Our target is a bacterial protein containing a STAS domain, and our binder is a nanobody. The site lies toward the target's C-terminal end, where a short strand is flanked by helices and loops.

Here is the target: MEINTINGENYVVFQIIGNFDQHGAMYLRNVLINEYLIGETVPAEMPHVIFDFTQIDSISSSGIGLLASLQRTFNKSNKLLSLAKIPHSLQQILKVANLIGVFTIYKNIEEAVADKRPEN

And here is the starting nanobody: QVQLQESGGGLVQAGGSLRLSCTASGRTDLINTRGWFRQAPGKEREFVATVEDDDDDTDYADSVKGRFTISRDNAKNTVYLQMNSLKPEDTAVYYCAASNAIYATLIERFSYWGQGTQVTVSS

Predicted starting complex, target first:
Amino acid sequence: MEINTINGENYVVFQIIGNFDQHGAMYLRNVLINEYLIGETVPAEMPHVIFDFTQIDSISSSGIGLLASLQRTFNKSNKLLSLAKIPHSLQQILKVANLIGVFTIYKNIEEAVADKRPEN
Amino acid sequence: QVQLQESGGGLVQAGGSLRLSCTASGRTDLINTRGWFRQAPGKEREFVATVEDDDDDTDYADSVKGRFTISRDNAKNTVYLQMNSLKPEDTAVYYCAASNAIYATLIERFSYWGQGTQVTVSS
Repeated sequence: MEINTINGENYVVFQIIGNFDQHGAMYLRNVLINEYLIGETVPAEMPHVIFDFTQIDSISSSGIGLLASLQRTFNKSNKLLSLAKIPHSLQQILKVANLIGVFTIYKNIEEAVADKRPEN
Repeated sequence: QVQLQESGGGLVQAGGSLRLSCTASGRTDLINTRGWFRQAPGKEREFVATVEDDDDDTDYADSVKGRFTISRDNAKNTVYLQMNSLKPEDTAVYYCAASNAIYATLIERFSYWGQGTQVTVSS
């Protein structure tokens, strides 16, 4: 699995490329911990984190488990994490697992960036 | 940017039916999930139903499944909540809501809200 990082003014995009399996989950976790200090909490200055799945080939239960854990950590820290451009096959996996509603999901990066505000 | 206006609330006897409407205006191109939440006196606002703009996929709270139906009219930018077999516990203020996210059901994902319409179900 490869990860490309695109920094914007108030957001960061992690492009997930290839197979998001157990090894990919460990790799992503290490990048987030070591480069962004995202562990049990999210730094107060962390911008909106967006995972771009345009080039994902597959995802395992380990990959889904990490994403769910990250969403929970971001929610607890009152920080924004979103998924974007998830392929139809991944949408179906999340629906069958009753996890589609766990994530904040956008059609594309532009809509994720434009939607900066949670509830008033 | 986006304005939501509810209508159709009122008083109805238990076992009766009511249809709520919500019309969106403004930047409606940003909306991907539309839905209804409700808040009974002394309770937290809770999820009722959603519909997806792209594929018309729906989701319902367990407490309303089989009794409530959400639908939409794309040409009118309007979402409906058909409420059948109403019970006194359905008494609440009903809020129309919209999200830029897809498949949103959690309250924090909804950025646009109506002012609410009262539904009262008498026994």

Residues are numbered sequentially along each chain, without an antibody numbering scheme. Every structure and outcome here is computed, and none has been checked by experiment.

At the start, the binder's CDR3 loop lies along the target strand, while CDR1 and CDR2 reach charged side chains nearby. Each design is built on the running best and compared with it, beginning with this nanobody.

## Design 1: R109F

We begin in CDR3 with R109F. The binder's arginine hydrogen-bonds to the backbone of target G101, V102 and F103 and to T104, and also rests against the last two.

Predicted binding is far weaker, and the nanobody cannot be placed reliably. With no new contacts to inspect, we can only suggest that a broad, rigid ring fits poorly against this stretch of backbone.

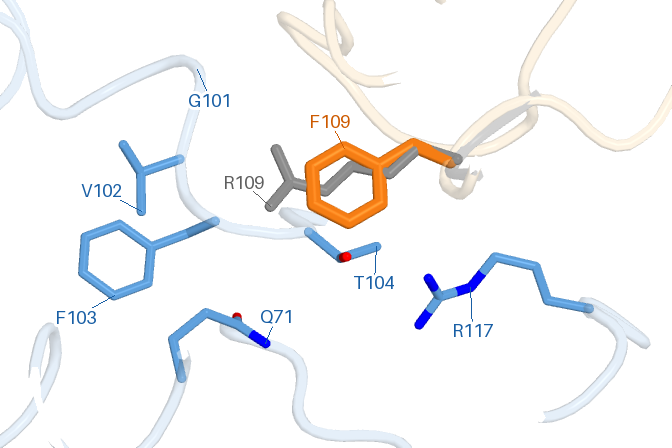
Binder R109F near target G101, V102, F103 and T104, with the old side chain gray, the new one orange and target residues blue. Dashes in these pictures mark polar contacts in a single prediction; the description keeps to bonds found in a majority of the models.

## Design 2: N32D+E108M

Next we pair N32D in CDR1 with E108M in CDR3. Binder N32 hydrogen-bonds to target K107 and E111, while binder E108 has no lasting contact.

Predicted affinity falls sharply, leaving no trustworthy pose. Aspartate loses asparagine's hydrogen-bond donor and would put a negative charge beside target E111. That is a plausible cause, although the methionine may contribute.

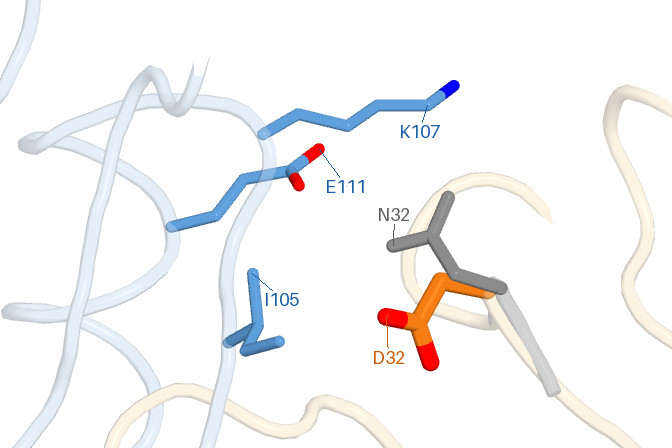
Binder N32D, laid onto the earlier design's pose, near target I105, K107 and E111.

## Design 3: R109I+F110L

Now consider R109I+F110L, which replaces the arginine that bonds to the target backbone and its CDR3 neighbor, a residue with no steady partner on the target.

The pair is predicted to be tolerated, without displacing the running best. Binder I109 simply leans on target T104, and L110 makes no persistent contact. Apparently the arginine's hydrogen bonds can be spared, at least in this combination.

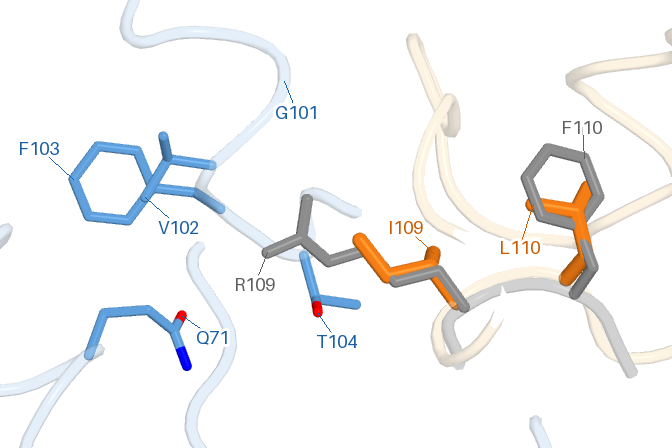
Binder R109I+F110L near target G101, V102, F103 and T104.

## Design 4: N100L

N100L changes a CDR3 asparagine that sits against target D115.

Predicted binding is stronger, and this becomes the running best. The leucine keeps that contact and also reaches target Y106. It is similar in size to asparagine but nonpolar, so it probably makes a better cover for the aromatic ring.

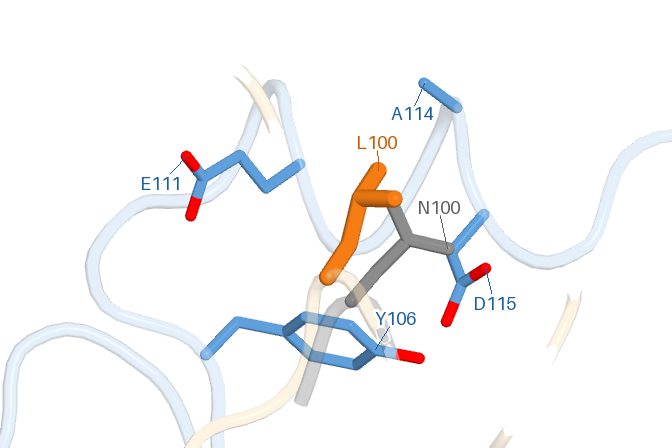
Binder N100L among target Y106, E111, A114 and D115.

## Design 5: L106R

With L100 in place, we try L106R, at a CDR3 position that only grazes target G101.

The change is predicted to diminish binding, so we leave it behind. The arginine grazes the same glycine, and the contacts do not explain the loss.

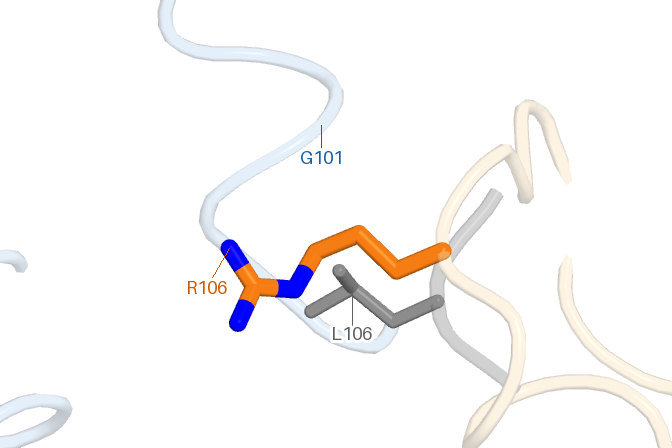
Binder L106R beside target G101.

## Design 6: L30F

Over in CDR1, L30F enlarges a leucine that just brushes target E111.

Predicted affinity is essentially unchanged, and the running best stands. Phenylalanine makes the same faint contact, which suggests that the ring finds little to cover at this edge of the interface.

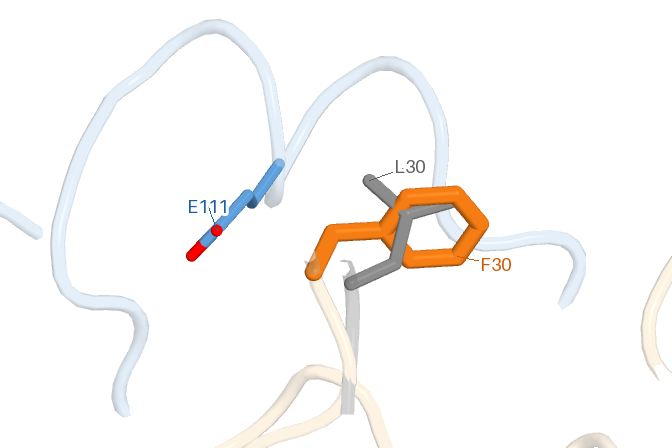
Binder L30F beside target E111.

## Design 7: Y103F+R109Q

Back in CDR3, we make Y103F+R109Q. Binder Y103 lies against target K95 and I100 and hydrogen-bonds to that lysine, while binder R109 bonds to the target from G101 through T104.

The combination is computed to be favorable, and both changes go forward. Binder F103 loses the hydrogen bond but keeps the packing, and Q109 bonds to target T104 and the backbone of target F103. Perhaps the ring is what matters at one position and a shorter, neutral donor suffices at the other, but we cannot credit either change alone.

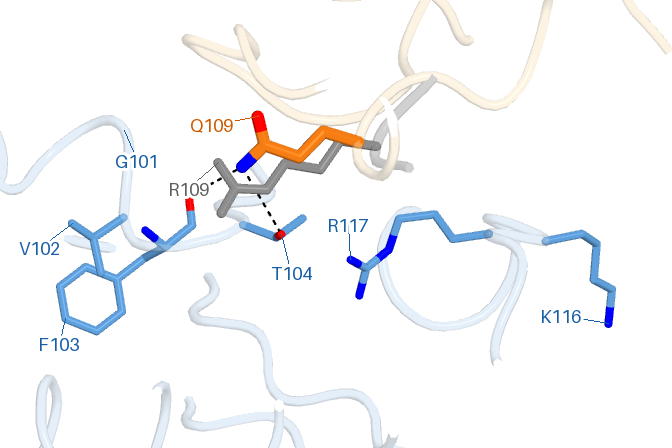
Binder R109Q near target G101, V102, F103 and T104.

## Design 8: L30E+L100P

L30E+L100P replaces two binder leucines. L30 skims target E111, while L100 now nestles against target Y106, A114 and D115.

Here predicted affinity falls, and both leucines stay. E30 remains marginal, and P100 touches target Y106 and D115 but loses A114. Hydrogen bonds appear from binder N32 to target K107 and from binder Q109 to the target G101 backbone, without making up the difference. Proline's shorter reach or constrained backbone may be responsible, as may an acid placed near target E111.

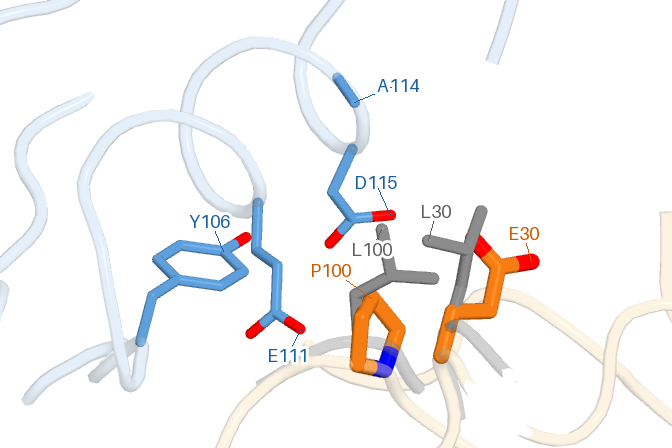
Binder L30E+L100P with target Y106, E111, A114 and D115.

## Design 9: L106Q+I107P

L106Q+I107P alters adjacent CDR3 residues. The leucine has only a glancing contact with target G101, and the isoleucine has no steady contact at all.

This pair is predicted to boost binding and joins the running best. The new residues engage the target no more than the old ones did. Elsewhere, though, binder N32 gains a hydrogen bond to target K107, and binder Q109 gains one to the target G101 backbone. Those bonds also appear in design 8, so they are unlikely to be the whole explanation. The pair may help the loop hold a suitable shape.

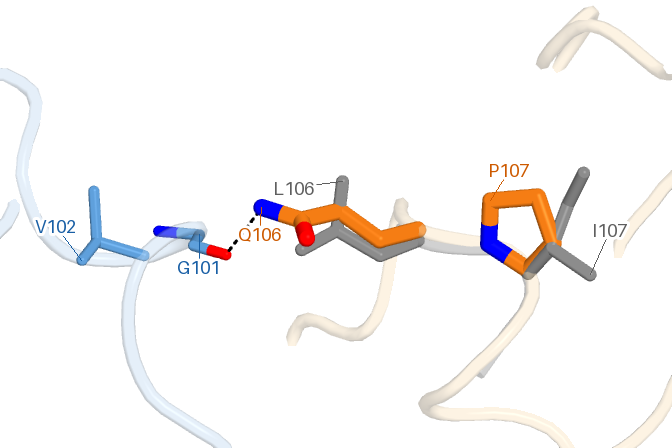
Binder L106Q+I107P near target G101 and V102.

## Design 10: D57L

Let's turn to CDR2, where D57L replaces an aspartate that forms a salt bridge with target K95.

Predicted binding holds about level, and we keep the aspartate. Leucine hardly reaches the lysine, so this bridge seems to contribute little, perhaps because water competes well for both charges.

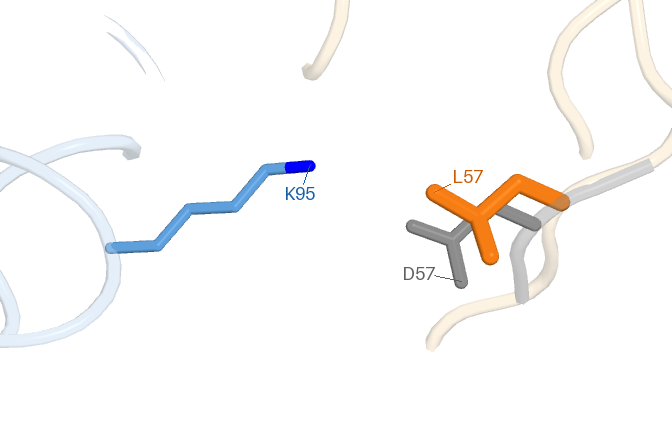
Binder D57L beside target K95.

## Design 11: Q106R+E108Y

Q106R+E108Y puts larger side chains into CDR3. Binder Q106 lightly touches target G101, and binder E108 does the same with target R117.

Together they are predicted to be tolerated, with no gain to carry forward. R106 now rests on target V102, and Y108 hydrogen-bonds to that valine's backbone. The cost of ordering and desolvating these side chains may cancel what the added contacts offer.

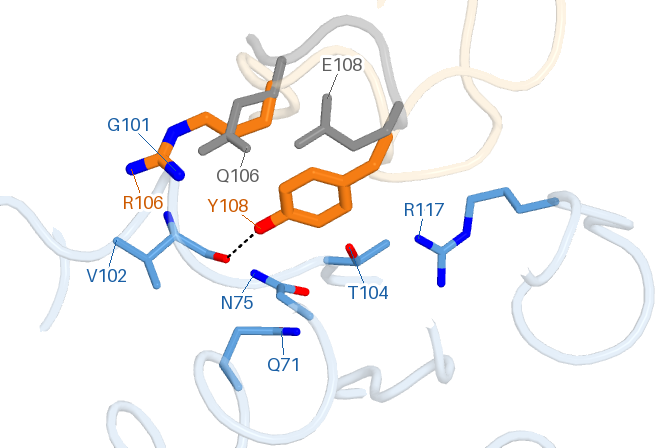
Binder Q106R+E108Y near target G101, V102 and R117.

## Design 12: D54W+S111H

With D54W+S111H we alter two loops. D54 in CDR2 forms a salt bridge with target K107, and S111 in CDR3 hydrogen-bonds to target D115.

The pair is predicted to be severely damaging, and no dependable pose emerges. Each change puts a ring where a small polar group had a partner. Crowding or lost pairing could explain the result, at either position or both.

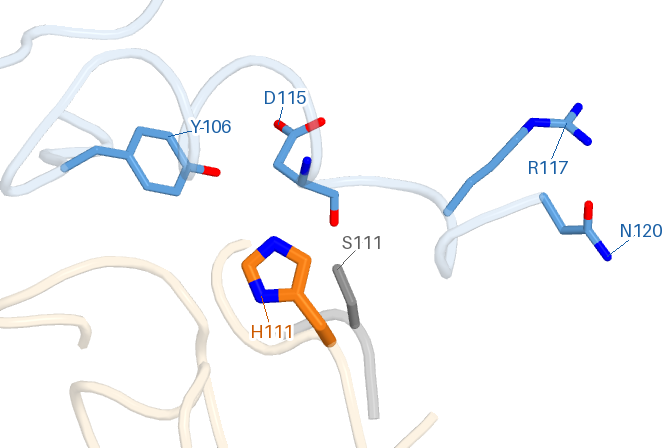
Binder S111H near target Y106, D115 and R117.

## Design 13: I102L+Q109T

I102L+Q109T takes us to the strand. Binder I102 makes a backbone-to-backbone hydrogen bond with target I105 and packs against I105 and K107. Binder Q109 bonds to the backbone of target G101 and F103.

Predicted binding is much weaker. L102 keeps the backbone bond and the I105 contact but trades target K107 for Y106, and binder F103 picks up target Q91. T109 loses the hydrogen bonds and merely skims target T104, D115 and R117. Threonine is probably too short to replace glutamine, but design 3 tolerates losing such bonds, so leucine's different branching may matter too.

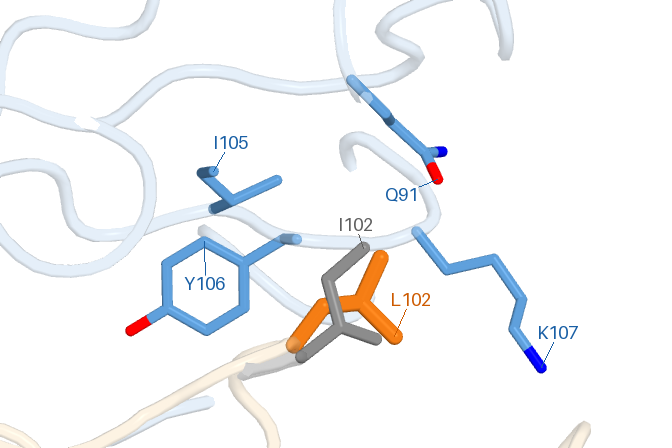
Binder I102L with target Q91, I105, Y106 and K107.

## Design 14: A101Y+I102T

In the same stretch of CDR3, we try A101Y+I102T. The alanine sits against target Y106, and the isoleucine against target I105 and K107.

This is computed to be strongly unfavorable, and the binder's placement becomes uncertain. Tyrosine may be too large for the alanine's space, while threonine removes nonpolar surface beside the strand. We cannot separate the two effects.

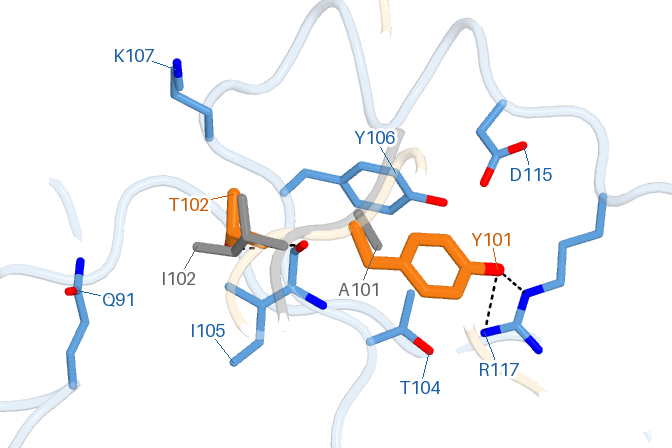
Binder A101Y+I102T near target T104, I105, Y106 and K107.

## Design 15: S111D

S111D replaces the CDR3 serine that hydrogen-bonds to target D115.

Predicted affinity falls, so the serine stays. The aspartate loses that bond and lies against target K116. Binder L100 also shifts from target D115 to K116, and at target K107, binder N32 loses its hydrogen bond while binder D54 gains packing. Repulsion between the new aspartate and target D115 plausibly nudges the interface out of position.

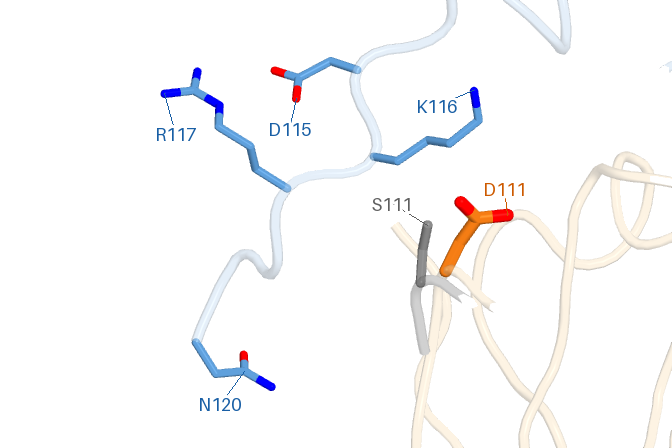
Binder S111D near target D115, K116, R117 and N120.

## What the predictions favor

The best overall is design 9, carrying N100L+Y103F+L106Q+I107P+R109Q. Its predicted binding is far stronger than the starting nanobody's, and its interface is modelled with confidence.

Here is its sequence: QVQLQESGGGLVQAGGSLRLSCTASGRTDLINTRGWFRQAPGKEREFVATVEDDDDDTDYADSVKGRFTISRDNAKNTVYLQMNSLKPEDTAVYYCAASLAIFATQPEQFSYWGQGTQVTVSS

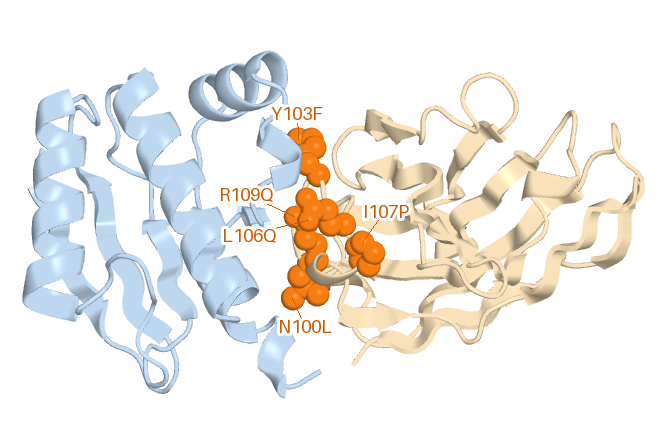
The whole final complex, with the target pale blue, the binder pale orange and side chains that differ from the start as orange spheres.

So what does this target want? The predictions favor a CDR3 that pairs its backbone with target I105 and surrounds that bond with well-fitted nonpolar side chains. On the binder, that means leucine at 100 and a small alanine at 101 against target Y106, isoleucine at 102 along the strand, and an aromatic ring at 103 against target K95 and I100. Only N100L shows its predicted benefit in isolation.

Around this core, they favor neutral hydrogen-bonding residues on the binder: N32 for target K107 and E111, Q109 for the target backbone, and S111 for target D115. Binder D54 keeps its salt bridge to target K107, whereas the bridge from binder D57 appears dispensable. Binder Q106 and P107 are favored as a pair, possibly for loop shape.

Finally, the predictions argue against an acid at binder position 111 and a bulky ring at 109. More tentatively, since these changes come in pairs, they discourage an acid at 32, rings at 54, 101 or 111, proline at 100, and replacing isoleucine at 102.